Student: How does a binder grip a surface where lysines, charged at the tip and greasy along the stem, lie among aromatic rings and exposed backbone? That is the problem on the bacterial PurS protein of phosphoribosylformylglycinamidine synthase.

The target sequence is: MKWEVEVWYKPGVTDAVGDSVKKGVGDLGISGVTSVKTGQVYIIEGKLDKKQIDKICSGLLANGIVQFYKIKKA

The starting nanobody is: QVQLQESGGGLVQAGGSLRLSCAASGGTSSILGMAWFRQAPGKAREFAAGIGWDDGTPDYEDSVKGRFTISRDNAKNTMYLQMNSLKPEDTAVYYCAAQVVWYSGRTRPAGAYDYWGKGTQVTVSS

Co-folded model of the target and the binder:
């Protein structure tokens, strides 16, 4: 079974990688970008149920203070 | 596309029982959780009971706890709500809902649910 997990910063939390990309777009001479957001995608394969995936997300992949995560079956 | 069909609603006297069913079809292998919501006249649609689809873990709103029992039969892709000791306050349209994307910490708000049935009327007379 495949599980797809996305981890994102919560609204209003600084995304330093996104901010660096936004600056880089300006350095390429492209104007008008107001925001760049980044996240991580994990494709987790194995004999795992949703509880186990949730434990991996909450205990390892995401800092619940500044991030949220999404789970779906892939 | 998940499609949901409720059945089992009707008219019942206070103290009576009803059993609702929700049959799921379409991309049902993607379902992570299911729930019953209810909407009384003039009120917002509210969570009543939910169930984790793989593990069968139930979750009940306080006003139905001890009276309603949620269950599922994954082989039939069907969720059930056994409603006992019904009260006039339980009168509502009951909706089946399914969740295919699980957001961290979100199982009760209606916005956490991606697919909805058309609803079945439950009327409890005094």
């Amino acid at each position: 079974m495949k599980w797809e997990v996305e981890v994102w910063y919560k609204p209003g939390v600084t995304d330093a990688v996104g901010d660096s990309v936004k600056k880089g777009v300006g350095d390429l001479g492209i104007s008008g970008v107001t925001s760049v957001k980044t996240g991580q995608v994990y494709i987790i394969e194995g004999k795992l149920d949703k509880k186990q995936i949730d434990k991996i997300c909450s205990g390892l992949l995401a800092n619940g203070i500044v991030q949220f995560y999404k789970i779906k079956k892939a | 596309q998940v499609q949901l069909q409720e059945s089992g609603g009707g008219l019942v006297q206070a103290g009576g029982s009803l059993r609702l069913s929700c049959a799921a079809s379409g991309g049902t292998s993607s379902i992570l959780g299911m729930a019953w919501f209810r909407q009384a006249p003039g009120k917002a649609r509210e969570f009543a009971a939910g169930i984790g689809w793989d593990d069968g873990t139930p979750d009940y709103e306080d006003s139905v706890k001890g009276r309603f029992t949620i269950s599922r039969d994954n082989a039939k892709n069907t969720m059930y709500l056994q409603m006992n000791s019904l009260k006039p306050e339980d009168t509502a349209v009951y909706y089946c809902a399914a969740q295919v994307v699980w957001y961290s910490g979100r199982t009760r708000p209606a916005g956490a649910y991606d697919y909805w049935g058309k609803g079945t009327q439950v009327t409890v007379s005094s």

Tutor: All the structures and binding effects here come from computation, without measurement. Numbering runs sequentially along each chain, with no antibody scheme. Initially, the binder's CDR3 lies along a target strand from Phe68 to Ile71, while CDR1 and CDR2 meet the target's Lys73. Each candidate is compared with the reference, the best design so far.

Student: What is the predicted binding consequence of p.Tyr103His?

Tutor: Decline. The binder's Tyr103, in CDR3, rests against the target's Phe68 and Lys70. With histidine, the model cannot place the binder reliably. The smaller ring may cover that patch less well, but that is a guess.

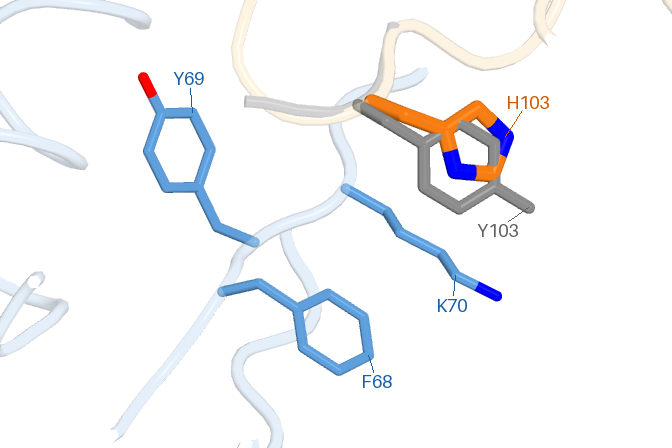
p.Tyr103His beside target Phe68, Tyr69 and Lys70, with the old side chain gray, the new one orange and target residues blue. These views use one predicted model apiece and draw its polar contacts as dashes; only those that persist from model to model count as bonds in the text.

Student: Does p.Ser29Arg/p.Gly33Asp improve predicted binding?

Tutor: Yes. In CDR1, Ser29 has a backbone hydrogen bond to the target's Lys73, which Arg29 only grazes. Gly33 has no lasting contact, whereas Asp33 forms a salt bridge with the target's Lys50. That bridge is a plausible cause, though the mutations arrive together. Both enter the reference.

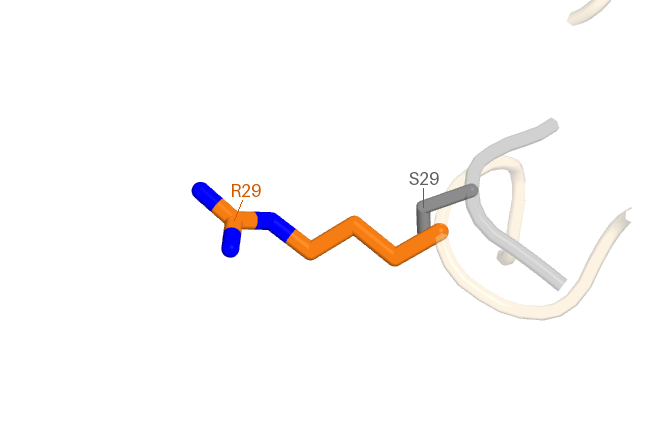
p.Ser29Arg, with no target residue near enough to draw.

Student: Is it true that p.Tyr103Glu would leave binding unaffected?

Tutor: No, predicted binding rises. Glutamate lies against the target's Phe68 and Lys70, just as tyrosine does. No salt bridge appears, but a negative charge may suit the lysine-rich surroundings, an advantage histidine lacks. Glu103 is carried forward.

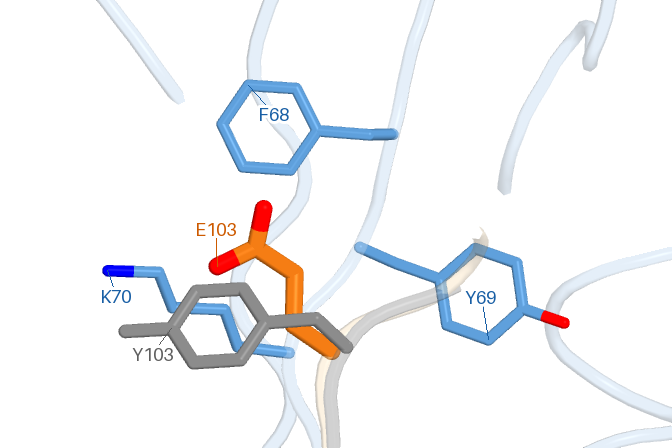
p.Tyr103Glu beside target Phe68, Tyr69 and Lys70.

Student: After p.Ser30Arg/p.Leu32Glu, is the target bound more or less avidly?

Tutor: Far less avidly, the model suggests. In CDR1, position 30 loses its faint contact with the target's Lys73. Leu32 nestles against the target's Trp3, Lys50 and Lys73, but glutamate keeps only Lys73. Also gone are the binder's Ile31 backbone bond to Lys73, its Asp33 bridge, and its Trp102 contact with the target's Asp54. A charge replacing nonpolar packing could be responsible, but so could the arginine.

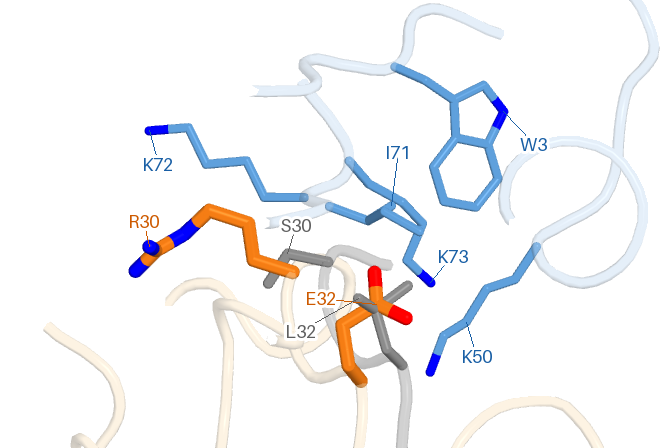
p.Ser30Arg/p.Leu32Glu with target Trp3, Lys50, Ile71, Lys72 and Lys73.

Student: Would you call p.Ser30Thr a stronger or weaker binder?

Tutor: Neither; it is predicted to be comparable. Both side chains merely brush the target's Lys73, so the added methyl seems to have little to do. The binder's Leu32 and Asp33 lose their contacts with the target's Lys50 without evident cost, a warning against leaning too hard on any one modelled contact. Ser30 stays.

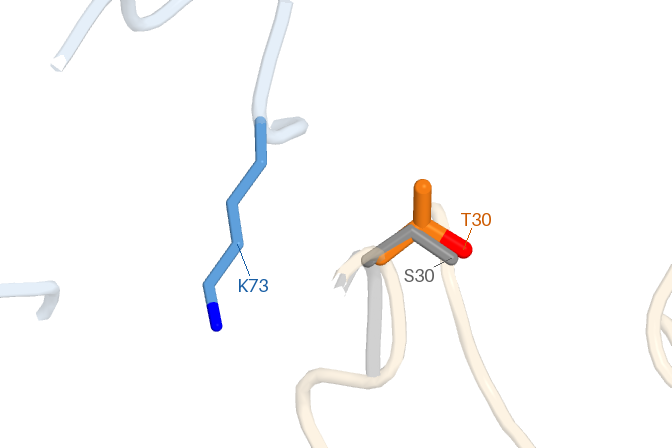
p.Ser30Thr near target Lys73.

Student: Before I put p.Trp102Tyr on an order sheet, is it expected to hurt binding?

Tutor: No, it is expected to help. In CDR3, Trp102 lies against the target's Lys50, Asp54, Tyr69 and Ile71, and pairs backbone to backbone with Ile71. Tyrosine keeps all this except the Asp54 contact, while the binder's Leu32 parts from Lys50. Fewer contacts hardly explain a gain; perhaps the smaller ring fits more comfortably. Tyr102 joins the reference.

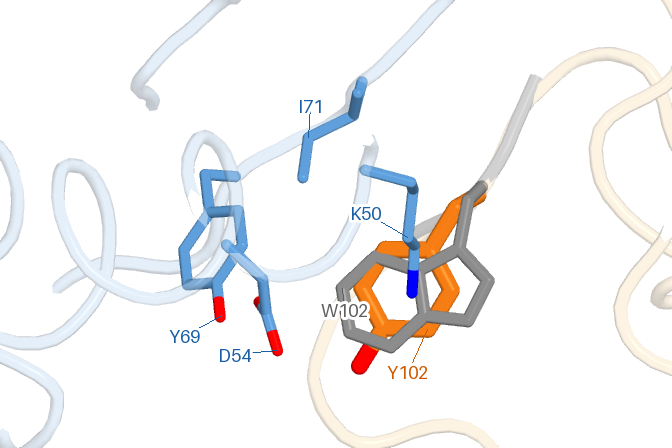
p.Trp102Tyr among target Lys50, Asp54, Tyr69 and Ile71.

Student: How would you sum up the predicted effect of p.Gln99Gly?

Tutor: A decline. Neither residue at this CDR3 position makes lasting contact with the target, so the interface offers no explanation. Glycine allows more backbone freedom and might loosen the loop.

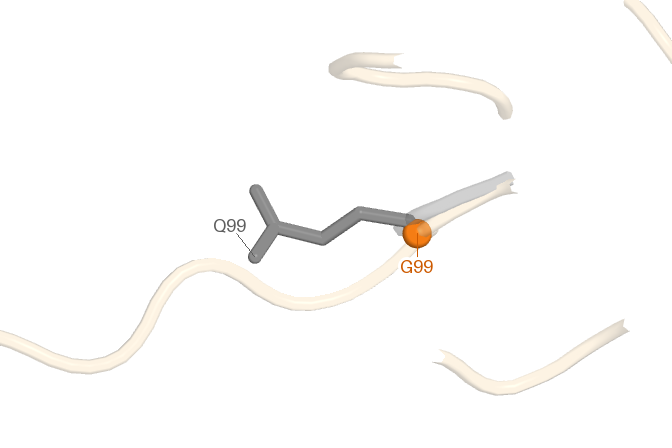
p.Gln99Gly, with no target residue within drawing range.

Student: Does p.Tyr102Asp improve binding?

Tutor: No, it makes predicted binding much worse. Tyrosine covers the target's Lys50, Tyr69 and Ile71, whereas aspartate yields no trustworthy arrangement of the complex. Even with a lysine nearby, a short acid probably cannot replace a ring against that largely nonpolar surface.

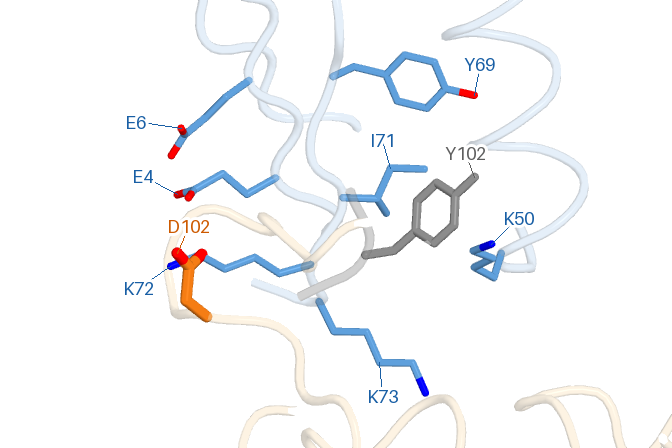
p.Tyr102Asp laid onto the earlier design's pose, with target residues including Lys50, Tyr69 and Ile71.

Student: Would p.Tyr102Arg leave binding unaffected?

Tutor: No, predicted binding drops sharply, and again the binder's placement is uncertain. Arginine has length, but it would exchange the aromatic ring for a positive charge near the target's Lys50. With either charge faring badly, I infer that this spot prefers an uncharged ring.

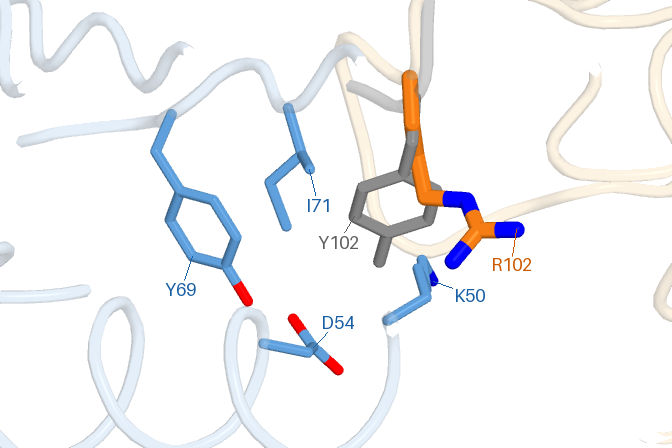
p.Tyr102Arg laid onto the earlier design's pose, with target Lys50, Asp54, Tyr69 and Ile71.

Student: Does p.Thr57Ser bind more or less avidly?

Tutor: Apparently neither; predicted binding looks unchanged. This CDR2 residue only skims the target's Lys51, before and after, so its methyl seems dispensable. The reference keeps threonine.

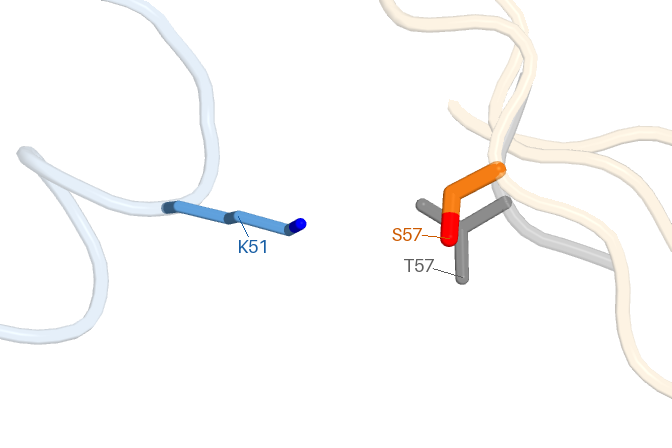
p.Thr57Ser near target Lys51.

Student: If p.Leu32Phe is made, is the result stronger or weaker?

Tutor: Much weaker, by prediction. Leucine touches the target's Trp3 and Lys73, and phenylalanine adds Lys50, Ile71 and Lys72. However, the binder loses its Ile31 backbone bond to Lys73 and the salt bridge from its Asp55 to the target's Lys51. The bulkier ring may wedge neighboring residues out of position, so touching more need not mean fitting better.

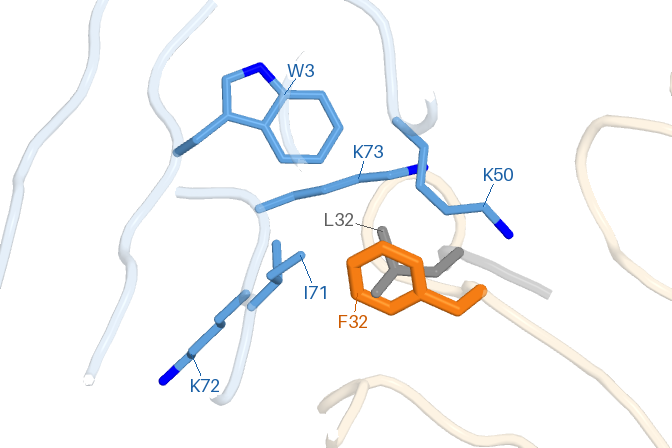
p.Leu32Phe among target Trp3, Lys50, Ile71, Lys72 and Lys73.

Student: Before I order p.Pro109Gln, does it hurt binding?

Tutor: No, the prediction is that it helps. Neither proline nor glutamine at this CDR3 position engages the target steadily, so contacts do not account for the gain. Removing proline's constraint might let the loop settle differently. Gln109 becomes part of the reference.

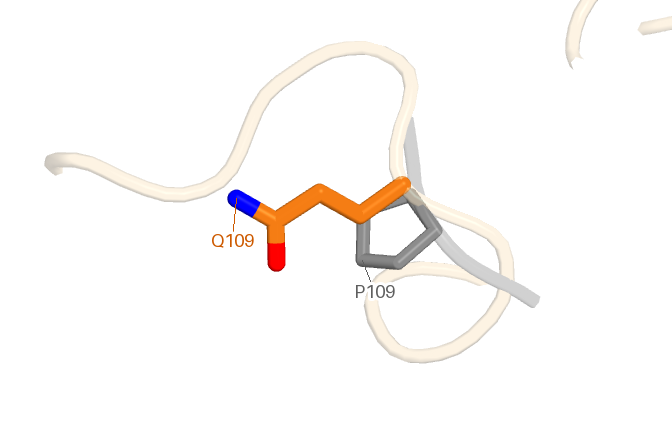
p.Pro109Gln, with no target residue close enough to show.

Student: What verdict describes the predicted consequence of p.Asp54Lys in the binder?

Tutor: Decline. The binder's Asp54, in CDR2, forms a salt bridge with the target's Lys73. Lysine puts a positive charge there instead, and the binder's Ile31 also loses its backbone bond to Lys73. Trading attraction for repulsion is the likely cost.

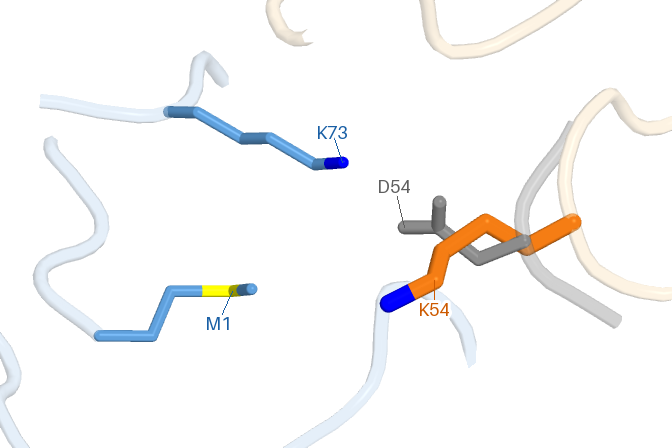
The binder's p.Asp54Lys near target Met1 and Lys73.

Student: Does p.Ile31Gln/p.Tyr102Phe improve binding?

Tutor: No, predicted binding is far worse. In the reference, Ile31 bonds through its backbone to the target's Lys73, and Tyr102 sits against the target's Lys50, Tyr69 and Ile71. The candidate has no dependable docking position. One mutation makes a nonpolar CDR1 residue polar and the other removes a hydroxyl, and their effects cannot be separated.

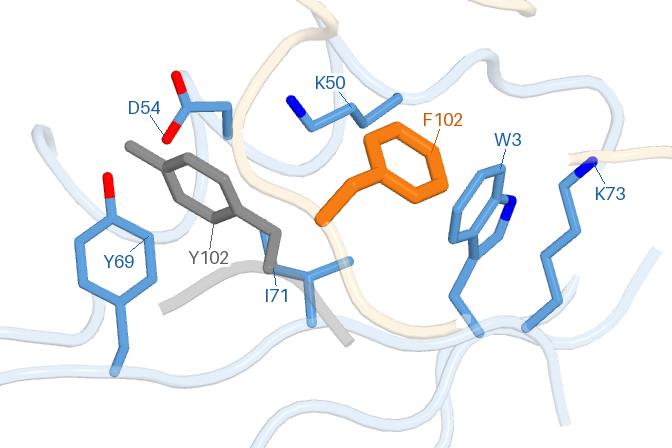
p.Tyr102Phe laid onto the earlier design's pose, with target residues including Lys50, Tyr69 and Ile71.

Student: Is it true that p.Ile31Pro would make no difference to binding?

Tutor: No, predicted binding falls steeply, and the model finds no convincing complex. Proline restricts the backbone and lacks an amide hydrogen, so it may disturb the stretch of CDR1 that bonds to the target's Lys73. Losing the isoleucine side chain could matter as well.

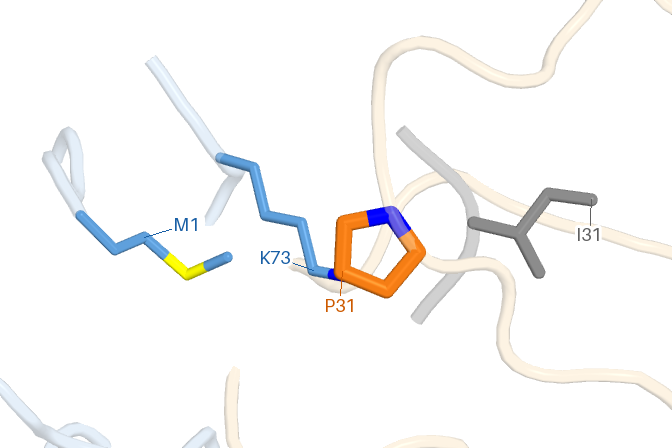
p.Ile31Pro laid onto the earlier design's pose, near target Met1 and Lys73.

Student: After p.Thr57Arg/p.Val101Ser, is binding more or less avid?

Tutor: Less avid, according to the prediction. Where Thr57 only skims the target's Lys51, arginine brings a like charge close. In CDR3, Val101 leans on the target's Lys70 and Lys72, whereas serine makes only glancing contact with them and Ile71. Repulsion, lost packing or both could explain it.

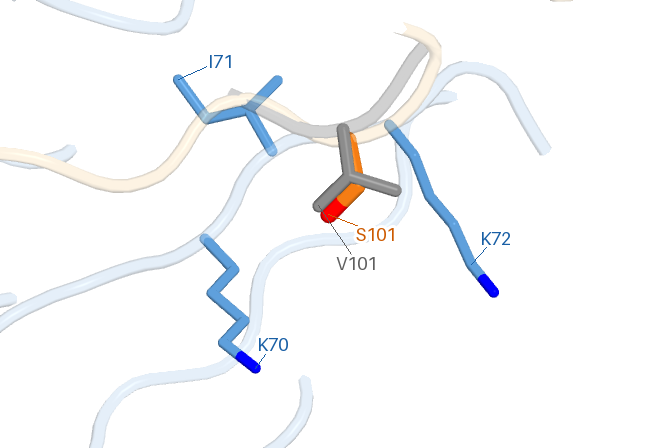
p.Val101Ser beside target Lys70, Ile71 and Lys72.

Student: Would you call p.Asp33Asn stronger or weaker?

Tutor: Far weaker in the model, with no reliable placement on the target. Asparagine is about the size of aspartate but has no charge for a salt bridge with the target's Lys50. This suggests that the acid matters, even though the bridge drops out harmlessly with p.Ser30Thr, where the charge itself remains.

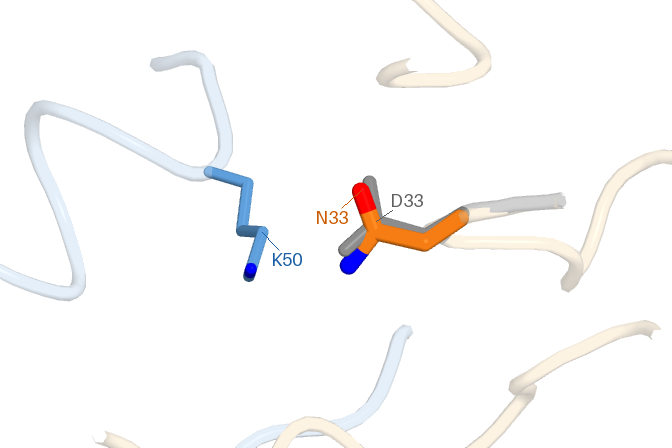
p.Asp33Asn laid onto the earlier design's pose, near target Lys50.

Student: Before p.Glu103Leu goes on the order sheet, does it hurt binding?

Tutor: Yes, predicted binding suffers. Leucine touches the target's Phe68 and Lys70 just as glutamate does. Since glutamate also beats tyrosine with the same partners, its negative charge probably adds something beyond packing.

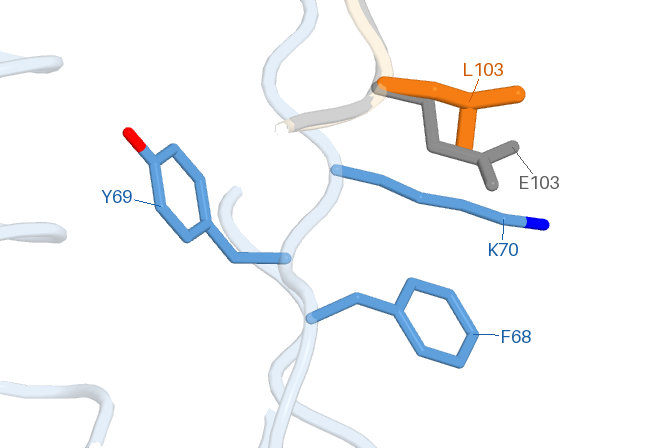
p.Glu103Leu beside target Phe68, Tyr69 and Lys70.

Student: And the predicted consequence of p.Leu32Thr?

Tutor: Decline. Threonine gives up leucine's packing against the target's Trp3 and Lys73 and just grazes Ile71. It seems too short and polar, while phenylalanine seems too bulky. Leucine stays.

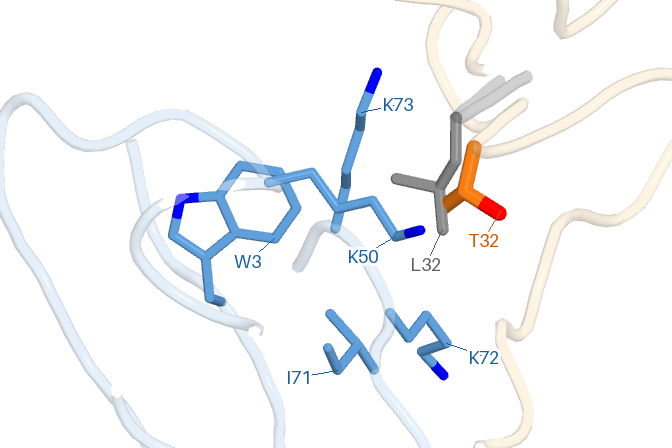
p.Leu32Thr with target Trp3, Lys50, Ile71, Lys72 and Lys73.

Student: Which design comes out best overall?

Tutor: The one carrying p.Ser29Arg/p.Gly33Asp/p.Trp102Tyr/p.Tyr103Glu/p.Pro109Gln. It is predicted to bind far better than the starting nanobody, with a confidently modelled interface.

Its sequence is: QVQLQESGGGLVQAGGSLRLSCAASGGTRSILDMAWFRQAPGKAREFAAGIGWDDGTPDYEDSVKGRFTISRDNAKNTMYLQMNSLKPEDTAVYYCAAQVVYESGRTRQAGAYDYWGKGTQVTVSS

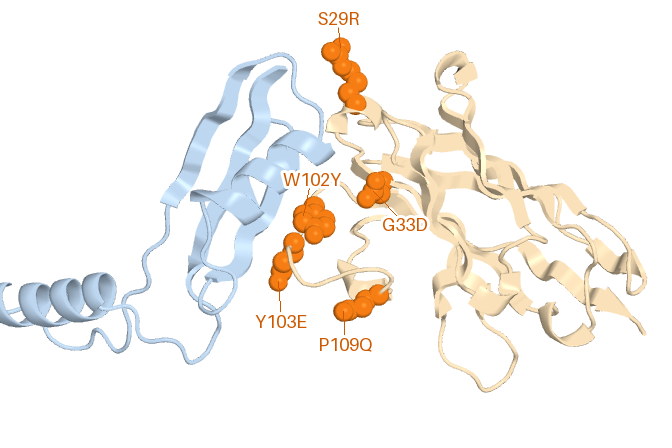
The whole final complex, with the target pale blue, the binder pale orange and side chains that differ from the start as orange spheres.

Student: So what does this target want from a binder?

Tutor: The predictions favor acids facing its lysines, arranged around well-fitted packing. The binder's Asp33, Asp54 and Asp55 pair with the target's Lys50, Lys73 and Lys51 respectively, and its Glu103 lies against Phe68 and Lys70. The packing calls for a medium-sized nonpolar residue at binder position 32, against the target's Trp3, and a ring at 102, preferably tyrosine, against the target's Tyr69 and Ile71.

Backbone bonds complete the modelled interface, from the binder's Arg29 and Ile31 to the target's Lys73, from Tyr102 to the target's Ile71, and from Ser104 to the target's Tyr69. The binder's Val101 adds packing, though neither it, Asp55 nor Ser104 is varied alone. Away from the contacts, glutamine is favored at binder positions 99 and 109.

The predictions argue against either charge at binder position 102, a bulky ring or small polar residue at 32, proline at 31, removing the charge at 33 or 103, and positive side chains close to the target's lysines.